Scientist: A tryptophan sits beside a cysteine in a loop at this site on the target, an HNH endonuclease from Comamonadaceae. The target sequence, possibly a single domain, is: MSVRALRSTFGPNCHWCGLPMDFDEPHGRPESATIEHLIDSTLGGVRNQKHRRLAHAICNHTRNEFRMQAEREFQRWIAARKALGKP

The starting design, a 72-residue minibinder, is: QRLKLFTAKDREKVKKRYEAIVDSSDPSASPVEVYTALLRLIDEQLAEKNGTPPPPPYTPEQIEAFEKYLAQ

Modelled complex:
Amino acid sequence: MSVRALRSTFGPNCHWCGLPMDFDEPHGRPESATIEHLIDSTLGGVRNQKHRRLAHAICNHTRNEFRMQAEREFQRWIAARKALGKP
Amino acid sequence: QRLKLFTAKDREKVKKRYEAIVDSSDPSASPVEVYTALLRLIDEQLAEKNGTPPPPPYTPEQIEAFEKYLAQ
């Protein structure tokens, strides 16, 4: 799905924050529309067009920053779970 | 109207919330339930900062994808 098709389907507002995006300027601006996958490509999201949305570049970047932290915190929970004898 | 950027204070608040989720999570809880709660936290914080509704809950297909990822 292209940016144009996604805009037509889901509207001009960022999936994460609900505010309008910039569709007219080169990539790299915080407000620029970028394609976001609701599920990471390693989880099969690349094949499923229904998982694509539009988001601000900066909202996507911020989300990715904290998804990396989510991975680290999950491993901390797993370690605590193992220490209590859970499988 | 204008995009509100995450500040250093916002980032610290979110970091502490991640730690709190793990500290309060039952060790017998489902791993996919804990994992998805952690992933949703930033989505909820972005929506809260901008005064918009959070994204809908993950669909069964998305949950299955997370389960497959976690089983690796």
């Amino acid at each position: 799905m292209s940016v144009r098709a996604l805009r037509s389907t889901f509207g001009p507002n960022c999936h994460w924050c609900g505010l309008p995006m910039d569709f007219d300027e080169p990539h790299g601006r915080p407000e620029s529309a970028t394609i976001e996958h609701l599920i990471d490509s390693t989880l099969g999201g690349v094949r499923n067009q229904k998982h694509r949305r539009l988001a601000h570049a900066i909202c996507n970047h911020t989300r990715n920053e904290f998804r990396m932290q989510a991975e680290r915190e999950f491993q901390r929970w797993i370690a605590a779970r193992k220490a209590l004898g859970k499988p | 109207q204008r995009l509100k950027l995450f500040t250093a204070k916002d980032r610290e608040k979110v970091k502490k919330r991640y730690e709190a989720i793990v500290d309060s999570s039952d060790p017998s809880a489902s791993p996919v339930e804990v994992y998805t709660a952690l992933l949703r936290l930033i989505d909820e914080q972005l929506a809260e900062k901008n005064g918009t509704p959070p994204p809908p809950p993950y669909t069964p297909e998305q949950i299955e994808a997370f389960e497959k990822y976690l089983a690796q």

Colleague: That is target Trp16, and the site continues along a helix bearing Arg63, Phe66, Phe74 and Trp77. All structures here are modelled, and every verdict on binding is computed from those models rather than measured. Each variant mutates the best binder so far, the reference, and is compared with it.

Scientist: What does R11W+A29W do? Binder Arg11 forms a salt bridge with target Glu65 and lies against Phe66, while Ala29 grazes target Trp77 and Arg81.

Colleague: It ranks far lower, with no reliable binding geometry. Losing the charge pair or adding two bulky rings could be responsible.

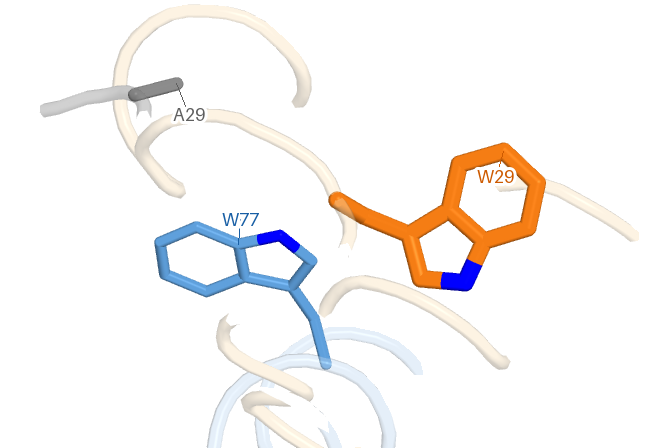
A29W near target Trp77, overlaid on the reference pose, with the old side chain gray, the new one orange and the target's residues blue. Only one of the repeated predictions is pictured each time, with dashes for its possible hydrogen bonds; the description keeps to bonds found in a majority of the models.

Scientist: And F6Y+Y35N? Binder Phe6 rests on target Thr62, and Tyr35 lies against target Glu71 and Phe74, hydrogen-bonding to the glutamate.

Colleague: The pair is predicted to destabilize the complex greatly. The binder cannot be placed with confidence. Asparagine may be too short to replace Tyr35, though the new hydroxyl at position 6 could also matter.

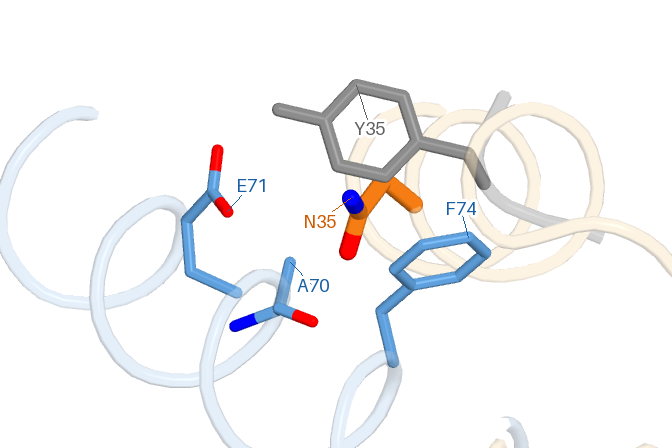
Y35N overlaid on the reference pose, beside target Ala70, Glu71 and Phe74.

Scientist: F6M+Y69L changes Phe6 again, along with Tyr69 in binder helix 3, which touches target Leu43 and hydrogen-bonds to Glu71. How does it fare?

Colleague: It ranks higher and becomes the reference. Met6 now meets target Phe66, Leu69 sits against target Gly44, and binder Tyr58 gains a hydrogen bond to target Arg63. Slimmer hydrophobic side chains may settle more easily here, but neither mutation is isolated.

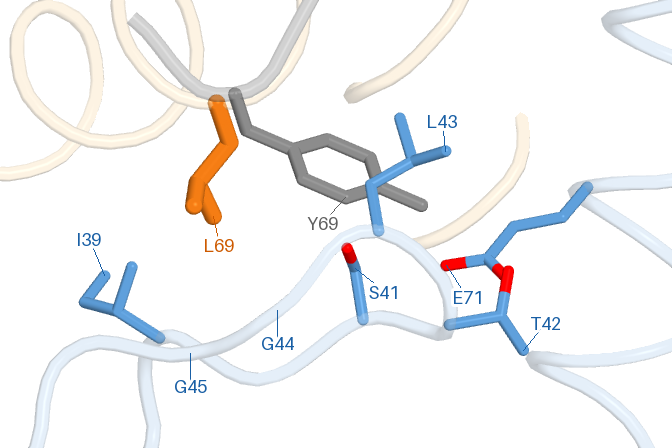
Y69L among target Ile39, Leu43, Gly44 and Glu71.

Scientist: What about Q1Y+I42W+N50S? Binder Gln1 and Asn50 touch target Leu19, Asn50 also meets target Cys17, and Ile42 in helix 2 lies on target Arg63 and Phe66.

Colleague: This comes out far behind in the prediction, without a dependable pose. A tryptophan in the middle of the interface plausibly crowds the target helix.

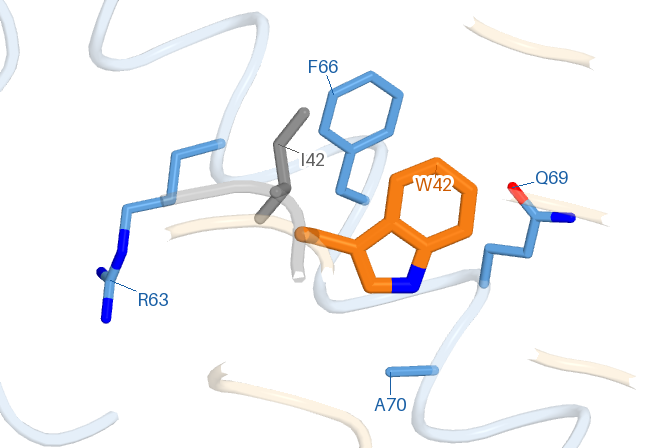
I42W beside target Arg63, Phe66, Gln69 and Ala70.

Scientist: D26I+A47V alters two light contacts, binder Asp26 with target Trp77 and binder Ala47 with target Trp16. What follows?

Colleague: It is expected to reduce affinity. Ile26 reaches target Ala80 and its backbone bonds to Arg81, while Val47 still only brushes Trp16. Binder Pro27 slips off target Leu84, so the new contacts may simply displace useful ones.

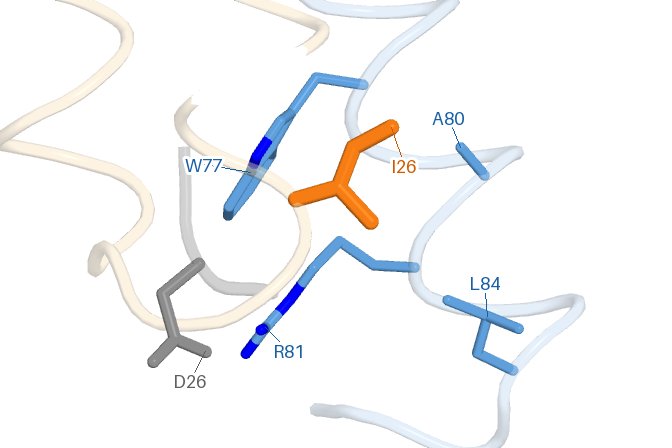
D26I near target Trp77, Ala80, Arg81 and Leu84.

Scientist: And Q45I+P60K, in binder helices 2 and 3, where neither original residue consistently touches the target?

Colleague: That ranks lower. The replacements make no steady contact either, but binder Tyr58 loses its hydrogen bond to target Arg63. Perhaps the proline helps position the preceding loop.

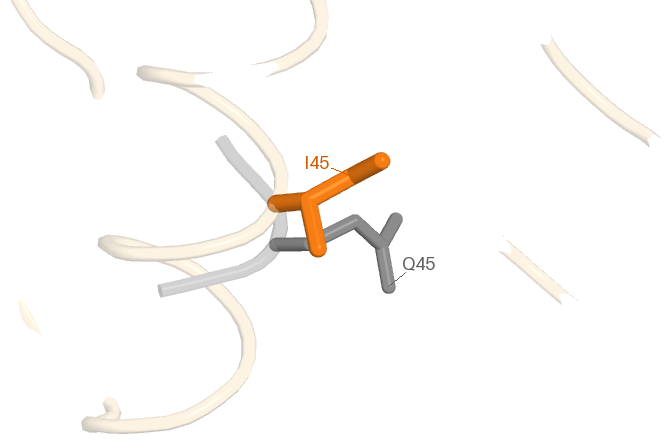
Q45I, with no target residue close enough to draw.

Scientist: In I42K+Q62I, binder Ile42 starts against target Arg63 and Phe66, and Gln62 against target Ile39 and His51. What happens?

Colleague: Affinity is expected to fall sharply. The binder shifts: Lys42 keeps target Phe66 and hydrogen-bonds to Gln69, Ile62 meets target Leu38, and binder Leu3 and Leu5 lose contacts. A positive charge may be unwelcome so near target Arg63.

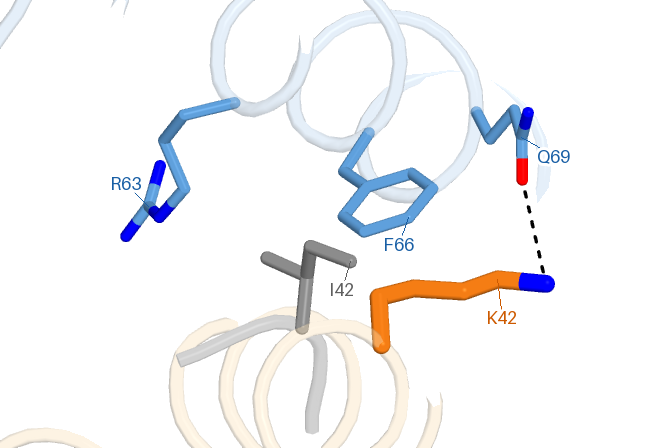
I42K with target Arg63, Phe66 and Gln69.

Scientist: How about L39D+L69Y? Binder Leu39 leans on target Arg67, and Leu69 on target Gly44.

Colleague: It ranks far lower. Asp39 only skims target Leu43 and Arg67, forming no salt bridge, and Tyr69 finds no lasting partner. Binder Pro55 also leaves target His15 and Trp16. An unpaired charge at the interface is one possible cost.

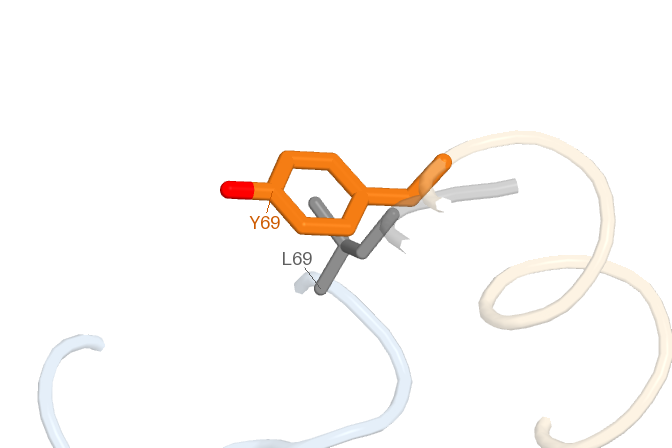
L69Y, with the old binder overlaid on the new pose and no target residue near enough to draw.

Scientist: Then L38W+P55Q? Binder Leu38 contacts target Glu73 and Phe74, while Pro55 nestles against target His15 and Trp16.

Colleague: A large destabilization is predicted, and no trustworthy pose emerges. Tryptophan may not fit, and glutamine may loosen a loop that proline stiffens.

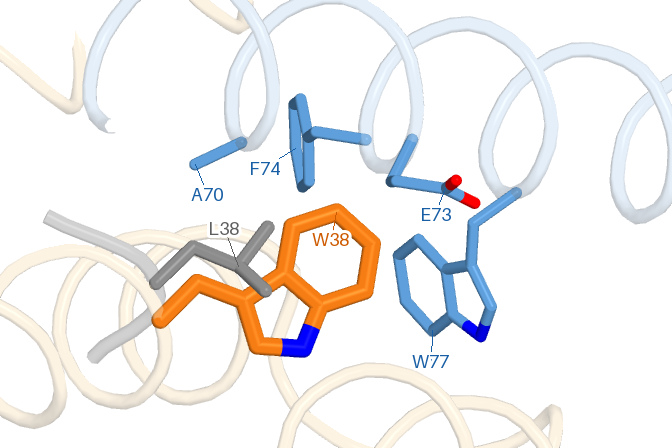
L38W among target Ala70, Glu73, Phe74 and Trp77.

Scientist: Q1M+R11S+L46K replaces binder Gln1 on target Leu19, Arg11 paired with target Glu65, and Leu46, which grazes target Trp16, Cys17, Cys59 and Thr62. Where does it land?

Colleague: Far behind in the prediction. Met1 touches target Glu31, Ser11 keeps target Phe66 without the salt bridge, and Lys46 lies along Trp16. Binder Thr52 loses its hydrogen bond to the target Cys17 backbone. Both the missing charge pair and a lysine in a largely nonpolar patch could hurt.

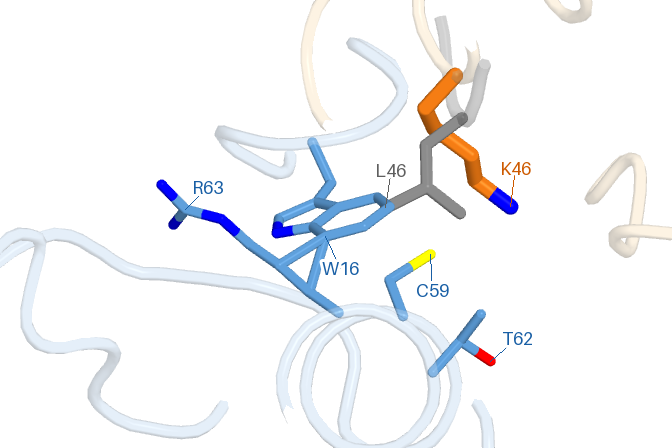
L46K near target Trp16, Cys59, Thr62 and Arg63.

Scientist: D43N+L46M changes that same leucine, plus binder Asp43, which touches target Trp16 and forms a salt bridge with Arg63. What is the result?

Colleague: It is predicted to stabilize the complex greatly and becomes the reference. Asn43 stays on Trp16 and hydrogen-bonds to Arg63, while Met46 settles against target Trp16, Cys17, Cys59 and Thr62. The longer, flexible methionine seems to fill space that leucine only borders, with the amide preserving a polar link. The gain belongs to the pair.

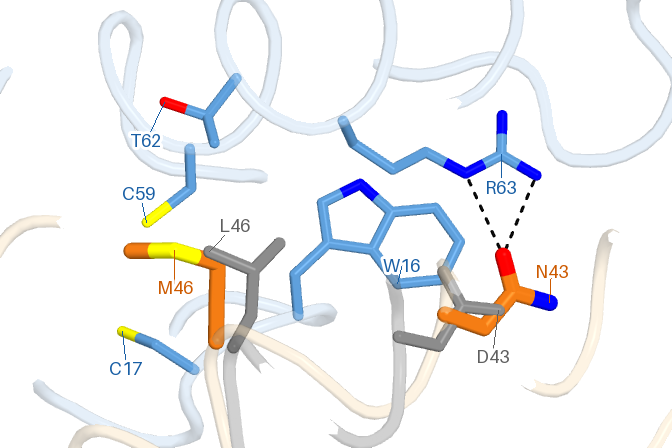
L46M and D43N with target Trp16, Cys17, Cys59, Thr62 and Arg63.

Scientist: N43D+M46L+L69Y undoes both and restores tyrosine in place of binder Leu69, now touching target Val46. How does that compare?

Colleague: It ranks lower. Asp43 regains its salt bridge and Tyr69 its contacts with target Leu43 and Glu71, but Leu46 sits loosely and binder Leu3 loses target Cys17, Leu19 and Cys59. The restored polar bonds apparently do not compensate.

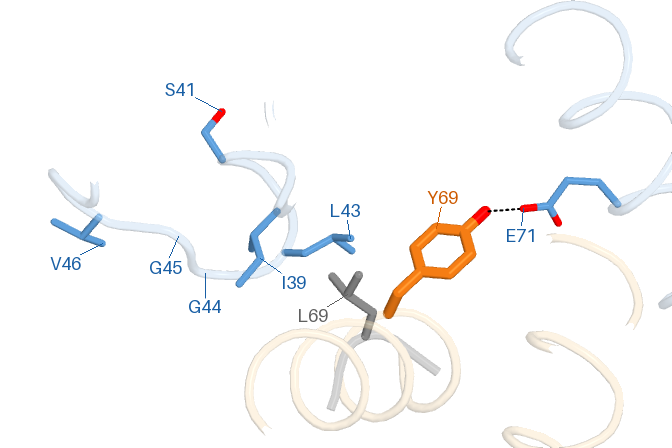
L69Y beside target Leu43, Gly44, Val46 and Glu71.

Scientist: And N43D+L69Y, starting from those same contacts but keeping binder Met46?

Colleague: That ranks far lower. Asp43 again pairs with target Arg63 and Tyr69 bonds to target Glu71, while binder Leu3 and Met6 lose contacts. The drop is larger with methionine retained, so any benefit of Met46 seems to depend on Asn43, Leu69 or both. The contacts do not explain why.

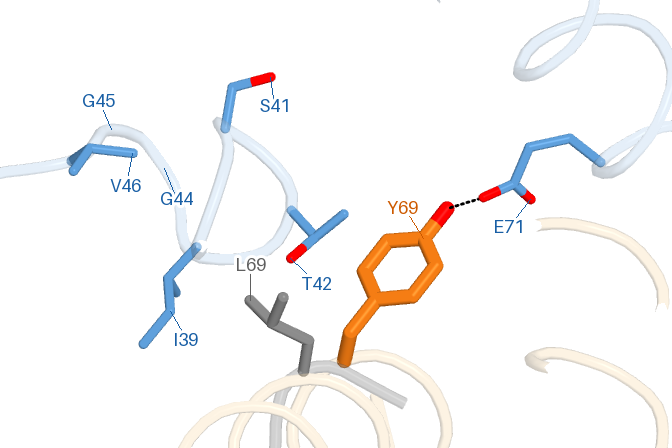
L69Y near target Ile39, Gly44, Val46 and Glu71.

Scientist: What of L38I+E61W? Binder Leu38 rests on target Ala70 and Phe74, and Glu61 forms a salt bridge with target Lys50.

Colleague: Reduced affinity is expected. Ile38 keeps only Phe74, Trp61 lies against target Lys50 and His51, and binder Tyr18 loses target Phe66. The ring may not repay the lost salt bridge, and isoleucine's earlier branch may fit less well.

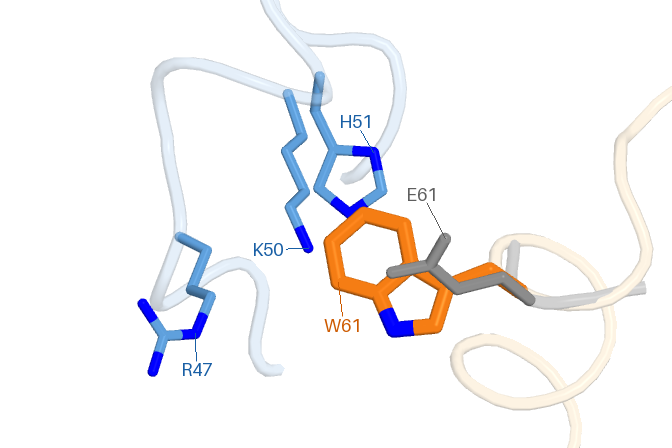
E61W with target Arg47, Lys50 and His51.

Scientist: In A29E+T52W+Q72H, binder Thr52 starts bonded to the target Cys17 backbone, also touching Gly18 and Leu19. Binder Ala29 brushes target Trp77 and Arg81, and Gln72 target Leu43. What comes of it?

Colleague: It comes out far behind in the prediction. Trp52 touches Cys17 without the hydrogen bond, Glu29 remains peripheral, and His72 has no steady contact. Losing the threonine hydroxyl is a plausible cause.

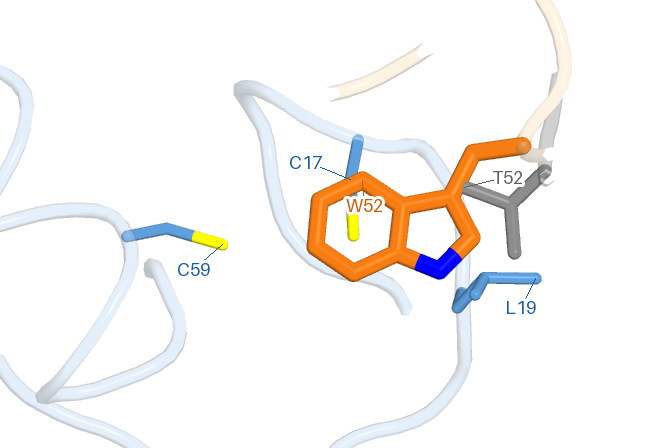
T52W near target Cys17, Leu19 and Cys59, with the old binder overlaid on the new pose.

Scientist: How does K15F+Y18L+F66I do? In binder helix 1, Lys15 has no steady partner, while Tyr18 spans target Phe66, Gln69, Ala70 and Glu73, bonding to the Phe66 backbone. The binder's own Phe66 touches target Ile39.

Colleague: It is expected to enhance affinity and becomes the reference. Phe15 covers target Phe66 and Gln69, Leu18 meets target Gln69 and Ala70, and Ile66 keeps Ile39. Binder Glu19 now rests on target Glu73 without their charges crowding, and binder Tyr58 trades target Arg63 for a bond to the target Leu38 backbone. Hydrophobic contact shared across neighboring helical turns may suit this surface, though no single mutation can take credit.

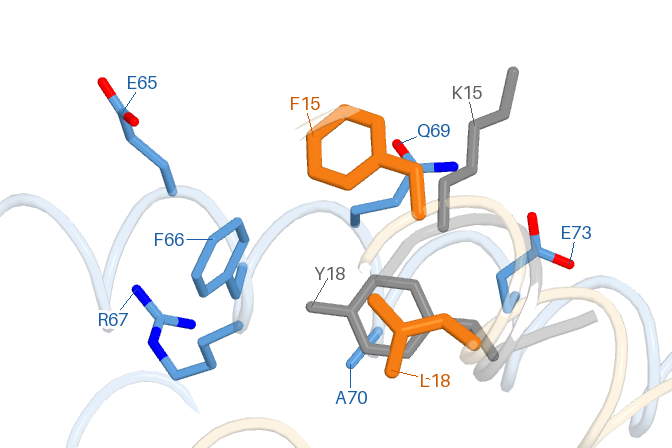
Y18L and K15F facing target Phe66, Gln69, Ala70 and Glu73.

Scientist: And S25D+T52I? The backbone of binder Ser25 hydrogen-bonds to target Trp77, and Thr52 still bonds to target Cys17.

Colleague: These are predicted to destabilize the complex substantially. Asp25 loses steady contact, and Ile52 touches Cys17 without bonding. Isoleucine branches like threonine but lacks its hydroxyl, again suggesting that this group matters, although Asp25 may share the blame.

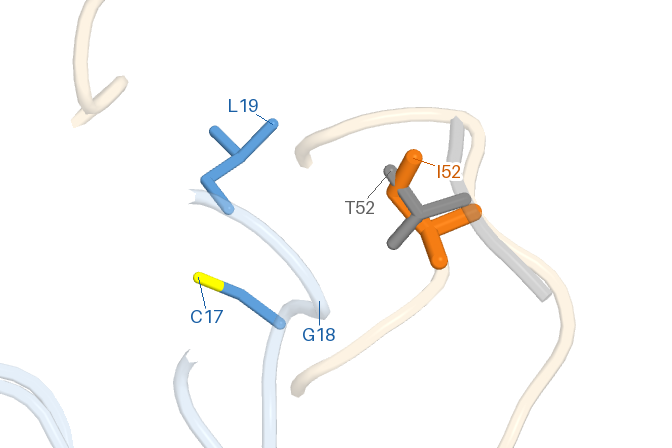
T52I beside target Cys17, Gly18 and Leu19.

Scientist: What about Y58T+E61Q? Binder Tyr58 bonds to the target Leu38 backbone and rests on Ile39, while Glu61 hydrogen-bonds to target His51.

Colleague: The variant ranks far lower. Thr58 makes no lasting contact, Gln61 merely grazes His51, and binder Met46 loses target Cys17. Threonine probably cannot span the gap that tyrosine bridges.

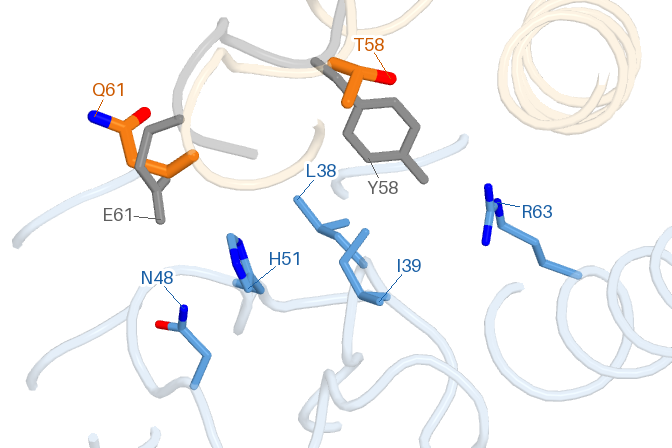
E61Q and Y58T near target Leu38, Ile39, His51 and Arg63.

Scientist: And D26N+L38S, where binder Asp26 skims target Trp77 and binder Leu38 sits on target Phe74?

Colleague: A large loss of affinity is expected. Asn26 has no steady partner, Ser38 meets target Phe66 instead, and binder Ile42 loses target Arg63 and Arg67. Small, polar serine likely leaves the Phe74 ring poorly covered.

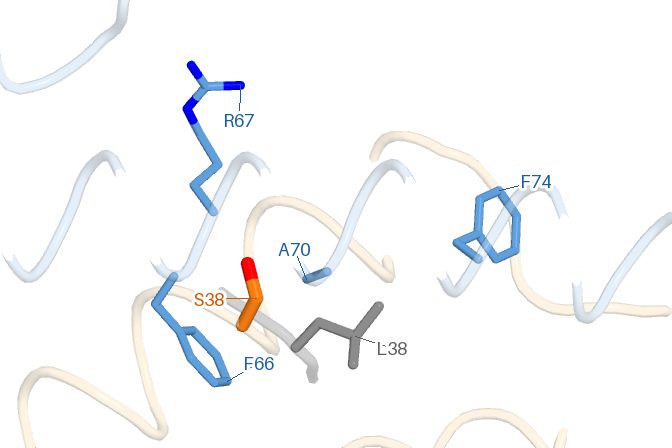
L38S among target Phe66, Arg67, Ala70 and Phe74.

Scientist: Which design is best overall?

Colleague: The one carrying F6M+K15F+Y18L+D43N+L46M+F66I+Y69L. It ranks far higher than the start, with a confidently predicted interface. Its sequence is: QRLKLMTAKDREKVFKRLEAIVDSSDPSASPVEVYTALLRLINEQMAEKNGTPPPPPYTPEQIEAIEKLLAQ

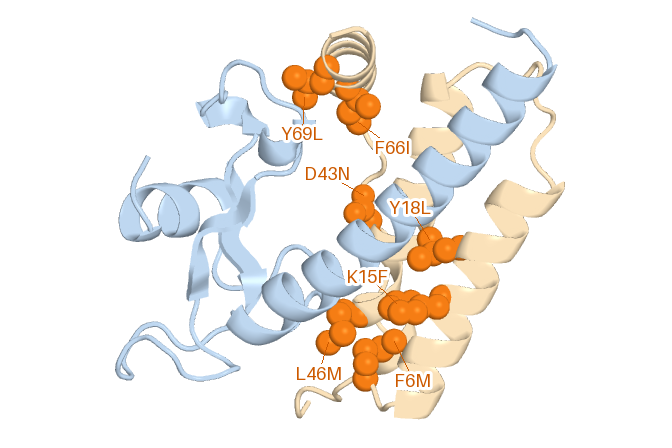
The final complex, with the target pale blue, the binder pale orange and side chains that differ from the start as orange spheres.

Scientist: So what does this target want from a binder?

Colleague: Around target Trp16, the predictions favor neutral Asn43 together with flexible Met46, flanked by binder Pro55 and by Thr52 bonding to the target backbone. Along the target helix, they favor hydrophobic binder residues: Met6, Phe15 and Ile42 around target Phe66, Leu18 on target Ala70, and Leu38 on target Phe74. Binder Ile66 and Leu69 cover target Ile39 and Leu43. The favored design also keeps polar links from binder Arg11, Tyr35, Tyr58 and Glu61 to target Glu65, Glu71, the Leu38 backbone and His51, respectively.

Because the mutations come in groups, the warnings are inferences. The predictions disfavor variants with tryptophan at binder positions 38, 42 or 52, charges at 39, 42 or 46, or short polar replacements at 11, 35, 38 or 58.